The target is a four-helix bundle protein from Bacteroidota, and the sequence shown may be one domain of it. The site combines helical surface with loops near both ends of the chain, and the binder is a nanobody. Nothing here was measured: the structures and the effects of substitutions are all computed predictions.

Target sequence: MATIQSFEDLKVWQKSRILCNEIFDLITTGKFSKDFALVDQINKSSGSVMDNIAEGFGRMGNKEFINFLTYTYGSALECKSQLYRALDRKYMSKEKSEELFDLIEEIKKMTNALISYLGHSDLKGQKFKVRDNKKG

Starting nanobody: EVQLVESGGGLVQAGGSLRLSCAASGFASSNYLYTWYRQAPGKEREWVAAINSEGISDYADSVKGRFTISRDNSKNTVYLQMNSLKPEDTAVYYCNVITIIGGRRLAEYWGQGTQVTVSS

The two are predicted to dock like this:
């Protein structure tokens, strides 16, 4: 049993941390490390996956948490797009790219599951109404 | 106290089926996010499938089309129907629940796991 008291307890944050470590190892070696523009872009996008979870958790409302989780989802897509460029430029093996794509897909699904739970449906345009979140 | 108990694991031949159950007790409401995770020896715990209180579900790409998550609110039980099993599905399967407590805080609960072994 565990009450989630901090963002470090969230599995999606822990998986995002693993992604950031993997990206760091990738961008600091070999040919990738010399592509300064792509290194800067992917370091920022992967960091944003992790950091937006933490920031959203720190907010008072579930609506704000959902907003930051949406940013996490977008940053994960951005990171994936940048990894395709890295793959095309031959900065990593196909096997490594598949590992990272799988990790990103896992993060995306965990994030979307949380968003859906917290907000019920994107079609309503209201993640949580103030009335729905009052005291319960 | 909130408790999750997994059952339904076992040994099955490749191509076979199993149905896992996660029985929940100690909850006052049915507003939960249920998630199945699995962990193979020497690997990180992997997200498999989730279902929310509205019945919306999603699956990892590796199990899509073979696994179905469902819930029975009358029994406070979530199921994972696993069809067309492969040796790579061998793992301990864990039930996880996320819910809101105190009106605004997330809580997370884990079951103890049930072993699934798929032989070739």
């Amino acid at each position: 049993m565990a009450t989630i008291q901090s963002f470090e307890d969230l599995k999606v944050w822990q998986k995002s941390r693993i992604l950031c470590n993997e990206i760091f190892d990738l961008i600091t070696t070999g040919k990738f490390s010399k592509d300064f523009a792509l290194v800067d872009q992917i370091n920022k996008s992967s960091g944003s996956v992790m950091d937006n979870i933490a920031e959203g958790f720190g907010r008072m409302g579930n609506k704000e948490f959902i907003n930051f989780l949406t940013y996490t989802y977008g940053s994960a897509l951005e990171c994936k797009s940048q990894l395709y460029r890295a793959l095309d430029r031959k900065y990593m093996s196909k096997e490594k790219s598949e590992e990272l794509f799988d990790l990103i897909e896992e993060i995306k699904k965990m994030t979307n599951a949380l968003i859906s739970y917290l907000g019920h449906s994107d079609l309503k345009g209201q993640k949580f109404k103030v009335r729905d979140n009052k005291k319960g | 106290e909130v408790q999750l108990v997994e059952s339904g694991g076992g040994l099955v031949q490749a191509g076979g089926s199993l149905r896992l159950s996660c029985a929940a007790s100690g909850f006052a409401s049915s507003n939960y996010l249920y998630t199945w995770y699995r962990q193979a020896p020497g690997k990180e715990r992997e997200w498999v499938a989730a279902i929310n209180s509205e019945g919306i579900s999603d699956y990892a790409d590796s199990v899509k089309g073979r696994f179905t998550i469902s819930r029975d609110n009358s029994k406070n039980t979530v199921y994972l129907q696993m069809n067309s099993l492969k040796p790579e599905d061998t793992a301990v399967y864990y039930c996880n629940v996320i819910t809101i407590i105190g009106g605004r805080r997330l809580a997370e609960y884990w079951g103890q796991g049930t072993q699934v072994t798929v032989s070739s």

Numbering runs sequentially along each chain, without an antibody scheme. In the starting model, the nanobody's framework covers target Glu106, Lys109 and Met110, CDR1 and CDR2 meet the stretch from Ala113 to His120, and CDR3 pairs with the target's N-terminus. Each variant is made from, and compared with, the best design so far, called the parent sequence.

With E54D, in CDR2, predicted affinity falls. Binder Glu54 rests against target His120, and with aspartate the model cannot place the nanobody reliably. The charge is unchanged, so the loss of one methylene's reach is the likely cause.

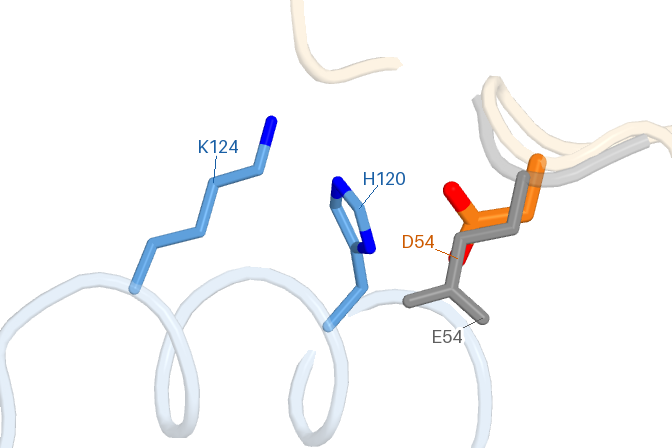
E54D near target His120 and Lys124, with the old side chain gray, the new one orange and target residues blue. Dashes in these pictures mark polar contacts in a single prediction; the discussion ignores those that don't recur across predictions.

I100L, in CDR3, is predicted to be deleterious. Binder Ile100 lies against target Tyr117 and hydrogen-bonds to it through the backbone, whereas the leucine variant has no dependable pose. Both side chains are hydrophobic and equal in size, which suggests that the position of the branch matters.

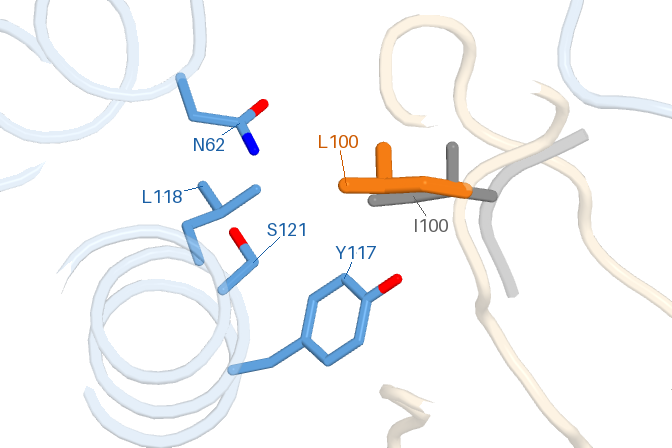
I100L with target Asn62, Tyr117, Leu118 and Ser121.

Predicted affinity decreases sharply with L106G, also in CDR3. Binder Leu106 pairs its backbone with that of target Ile4 and nestles against the same residue. Glycine leaves the docking uncertain, probably because it removes the hydrophobic contact and loosens the paired segment.

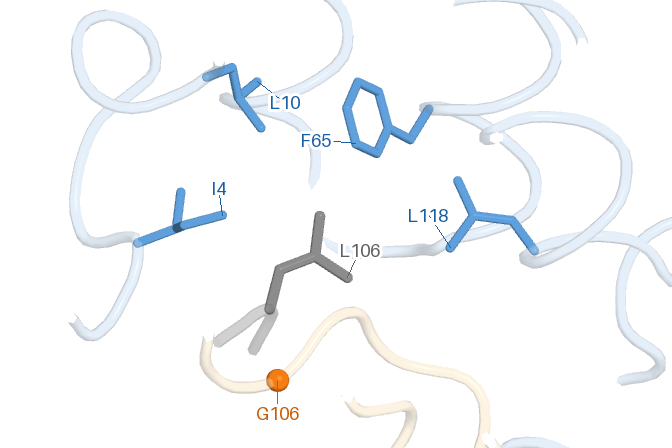
L106G overlaid on the parent pose, with target Ile4, Leu10, Phe65 and Leu118.

E54N underperforms by a wide margin in silico. Where glutamate meets target His120, asparagine yields no trustworthy complex. It is about as short as aspartate but neutral, and it fares worse, so both charge and length seem to count here.

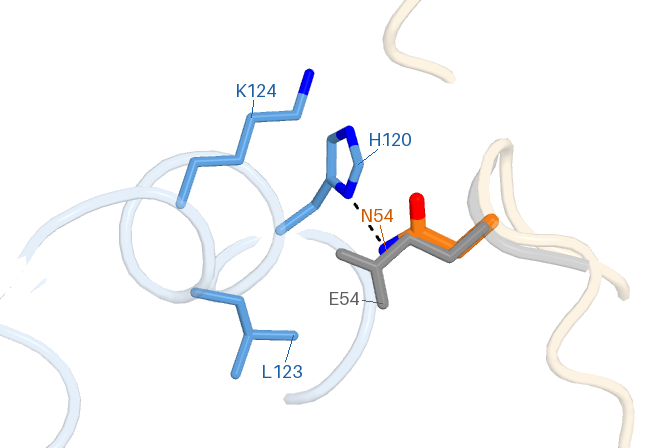
E54N beside target His120, Leu123 and Lys124.

For L33F, in CDR1, predicted affinity falls steeply. Binder Leu33 sits on the helical patch formed by target Ala113, Leu114 and Tyr117. The variant has no well-defined pose to inspect, but a rigid aromatic ring may be too bulky for that space.

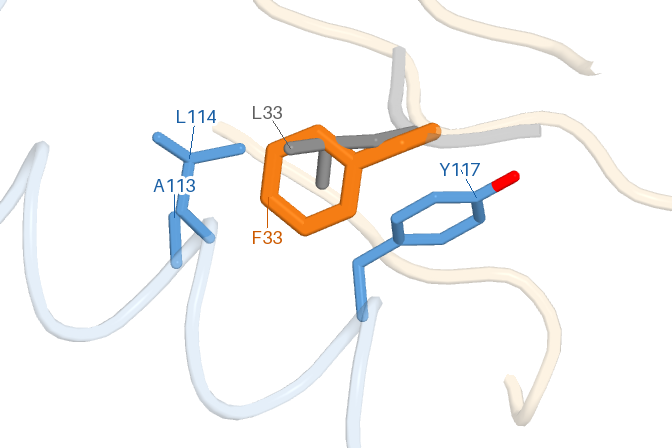
L33F overlaid on the parent pose, with target Ala113, Leu114 and Tyr117.

With N31D, also in CDR1, predicted affinity rises sharply. Binder Asp31 keeps the backbone hydrogen bond to target Tyr117 and adds a hydrogen bond to Ser121, plausibly because a carboxylate is a better acceptor than an amide. Farther away, framework Glu44 gains a contact with target Ile18. This variant becomes the parent sequence.

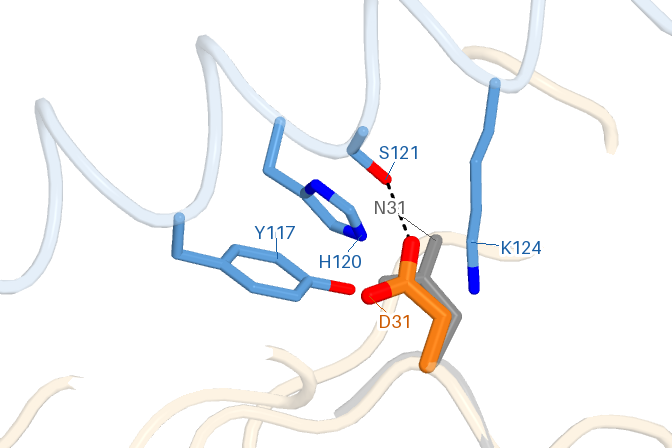
N31D with target Tyr117, His120, Ser121 and Lys124.

D31P is predicted to be strongly deleterious. Aspartate bonds to target Tyr117 and Ser121, while the proline variant cannot be positioned with any certainty. Proline has no polar side chain to offer the serine, and its ring may also distort the CDR1 backbone.

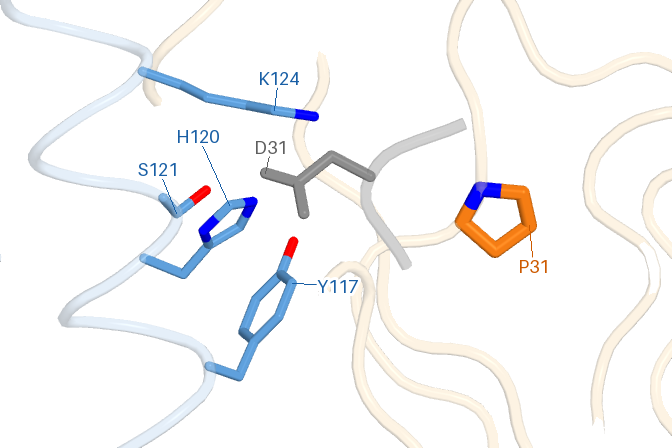
D31P overlaid on the parent pose, with target Tyr117, His120, Ser121 and Lys124.

L33G brings a large decrease in predicted affinity. In the parent sequence, Leu33 covers target Ala113 and Tyr117; without its side chain, no convincing pose emerges. Taken with the phenylalanine result, this points to a need for a medium-sized hydrophobic residue.

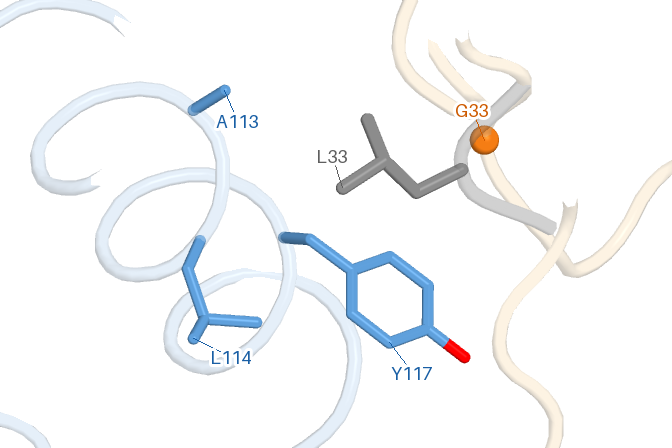
L33G overlaid on the parent pose, with target Ala113, Leu114 and Tyr117.

G102R, in CDR3, is predicted to be neutral. Neither glycine nor arginine makes a persistent contact with the target, which probably explains why a large charged group is tolerated. The parent sequence keeps Gly102.

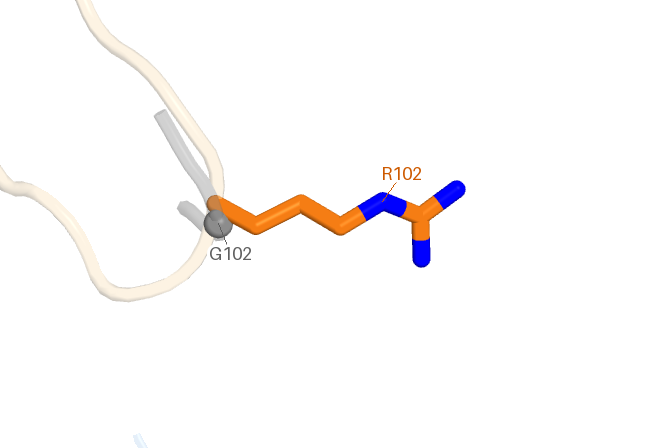
G102R, with no target residue near enough to draw.

Predicted affinity increases with R104G, in the same loop. Binder Arg104 only grazes target Met60 and Gly61, whereas Gly104 forms a main-chain hydrogen bond with the backbone of target Lys129. Binder Thr99 also gains a hydrogen bond to target Tyr117, and Ile100 gains contacts with target Lys127 and Phe128. Glycine's flexibility or small size may let CDR3 settle against the target's C-terminal loop. The substitution is carried forward alongside N31D.

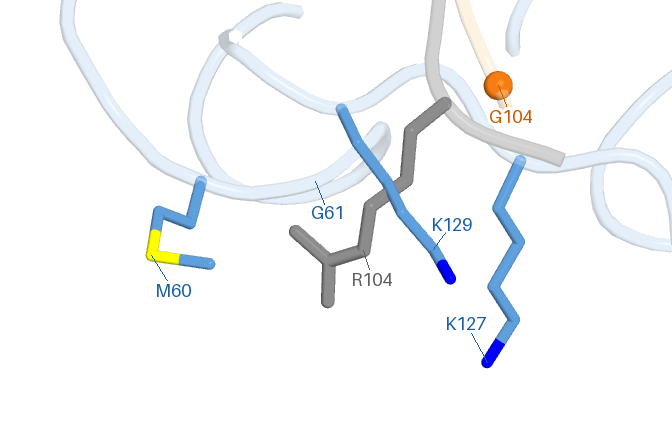
R104G with target Met60, Gly61, Lys127 and Lys129.

I98L leaves predicted affinity essentially unchanged. Binder Ile98, in CDR3, is in marginal contact with target Tyr117, and leucine merely brushes Ile4, Leu114 and Tyr117. Such loose packing presumably accommodates either isomer. A salt bridge appears between binder Asp61 and target Lys109 without net benefit, and the substitution is not kept.

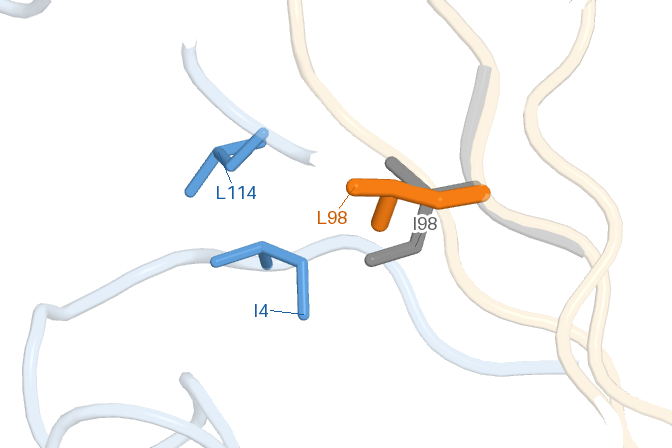
I98L near target Ile4 and Leu114.

Y32L, in CDR1, underperforms in silico. Tyrosine and leucine both make only glancing contact with target Tyr117, so the contacts do not explain the difference. The aromatic ring might help to shape the binder's own loops.

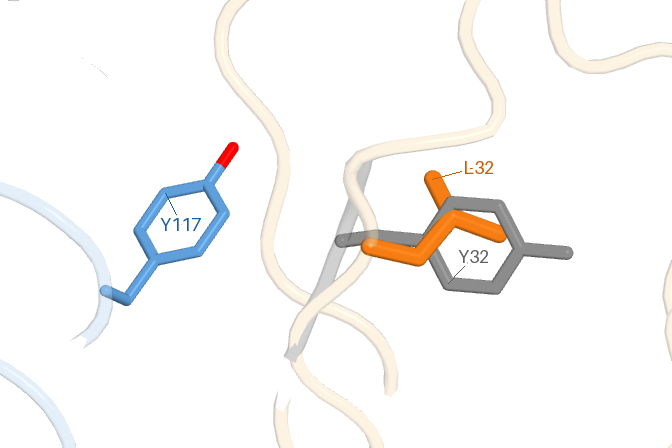
Y32L beside target Tyr117.

With T99E, in CDR3, predicted affinity falls a long way. Binder Thr99 hydrogen-bonds to target Tyr117, and the glutamate variant lacks a reliable docking arrangement. A longer, charged side chain probably fits poorly where a compact hydroxyl serves.

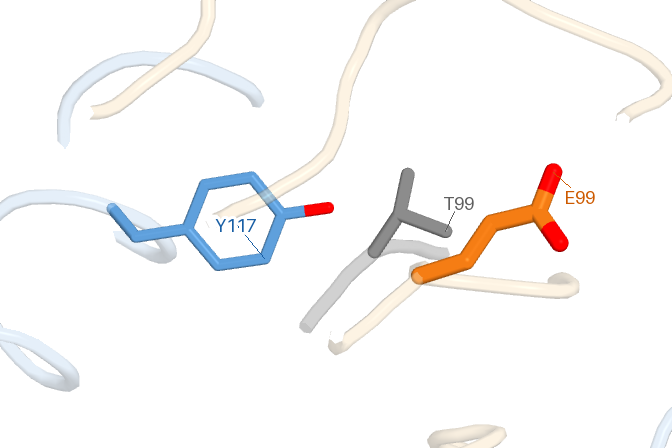
T99E beside target Tyr117.

A107L is predicted to be highly deleterious. Binder Ala107, in CDR3, skims target Ala2, Thr3 and Ile4. Leucine makes fuller contact with Thr3, but the nanobody shifts. Binder Ile100 trades target Lys127 and Phe128 for Leu118, and Gly104 loses its bond to target Lys129, although binder Asp61 gains the salt bridge to Lys109. The added bulk seems to pry CDR3 away from the target's C-terminal loop.

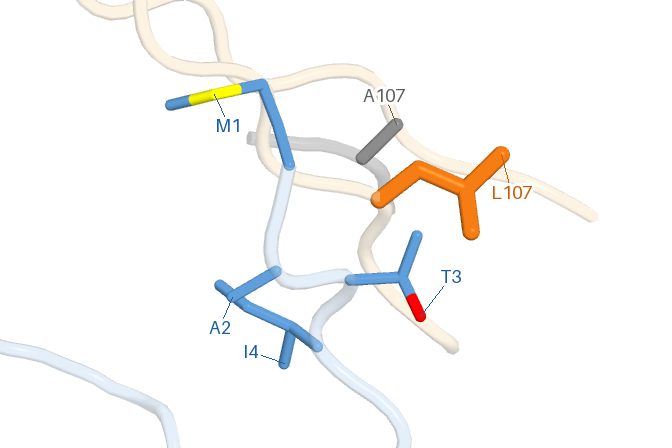
A107L with target Met1, Ala2, Thr3 and Ile4.

When E54D is made in the current parent sequence, predicted affinity decreases. By now binder Glu54 forms a salt bridge with target Lys124 as well as touching His120. Aspartate retains the histidine contact but loses the bridge, consistent with its shorter reach.

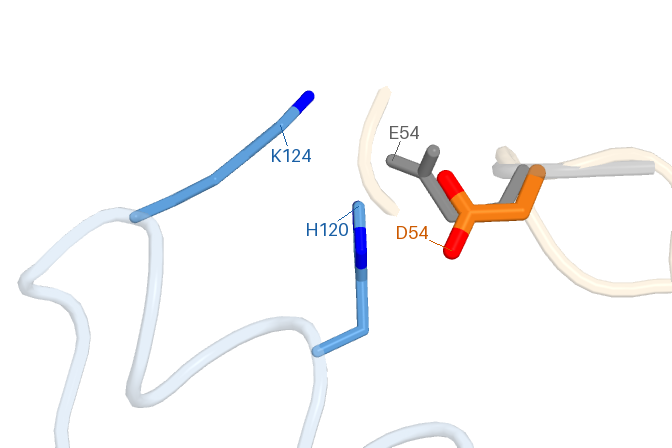
E54D with target His120 and Lys124.

E54I underperforms severely in silico. Isoleucine still lies against target His120 but cannot pair with Lys124. CDR3 also loses the bond from Thr99 to target Tyr117, the contact from Ile100 to Lys127 and the bond from Gly104 to Lys129. As with asparagine, removing the charge appears to cost more than shortening the side chain alone.

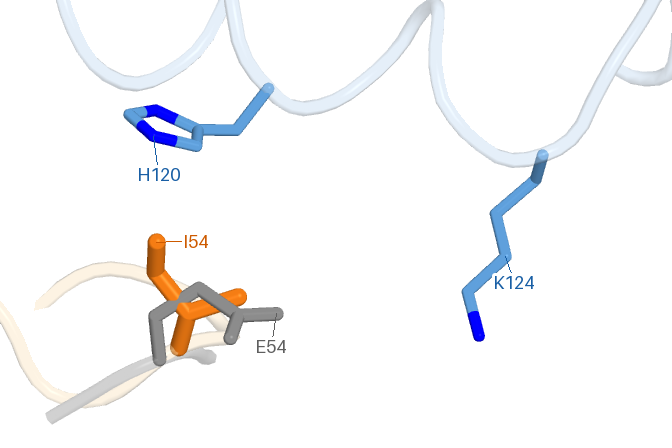
E54I with target His120 and Lys124.

Predicted affinity falls with T99V. Valine has nearly threonine's shape but no hydroxyl, and the hydrogen bond to target Tyr117 gives way to a faint contact. Binder Ile100, Gly104 and Arg105 lose their respective contacts with target Lys127, Lys129 and Thr3. New contacts from binder Asp61 to target Lys109 and from Ile100 to Leu118 do not compensate. The hydroxyl probably helps to organize CDR3, and valine's similar size may explain why it costs less than glutamate.

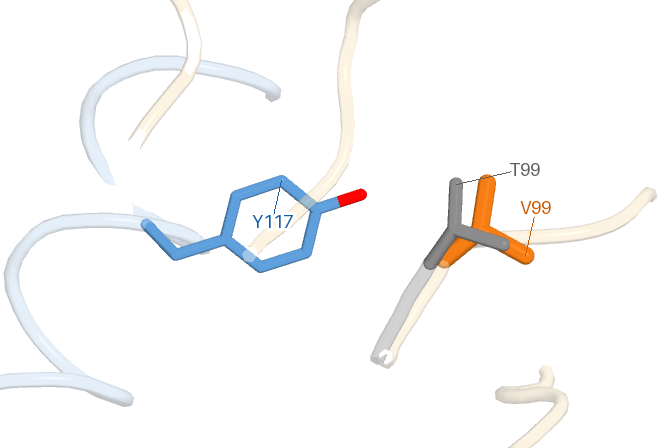
T99V beside target Tyr117.

The best design overall is N31D+R104G, which far outperforms the starting nanobody in silico and has a confidently modelled interface.

Final nanobody: EVQLVESGGGLVQAGGSLRLSCAASGFASSDYLYTWYRQAPGKEREWVAAINSEGISDYADSVKGRFTISRDNSKNTVYLQMNSLKPEDTAVYYCNVITIIGGGRLAEYWGQGTQVTVSS

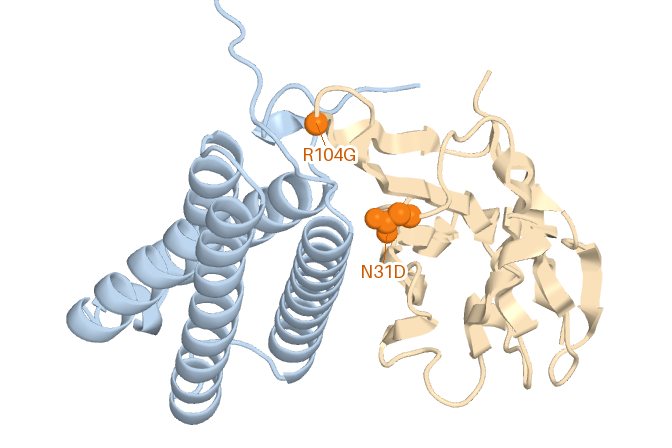
The final complex, with the target pale blue, the binder pale orange and the positions changed by N31D+R104G shown as orange spheres.

The predictions favor a binder that surrounds target Tyr117, using backbone hydrogen bonds from positions 31 and 100, a small hydroxyl residue at 99, leucine at 33 and isoleucine at 100. Next to this cluster they favor two acids: aspartate at 31 for target Ser121, and the longer glutamate at 54 for target His120 and Lys124.

CDR3 does best in the models when it holds both ends of the target, with Leu106 and Glu108 pairing with the backbone of target Ile4 and Ala2, and Gly104 with that of Lys129. Binder Tyr37, Trp47 and Asp58 cover target Glu106, Lys109 and Met110 between them, though no variant tests them. Positions 98 and 102 tolerate the substitutions tried. The predictions argue against added bulk at 33 or 107, glycine at 33 or 106, proline at 31, leucine at 32 or 100, a shorter or uncharged residue at 54, and loss of the hydroxyl at 99.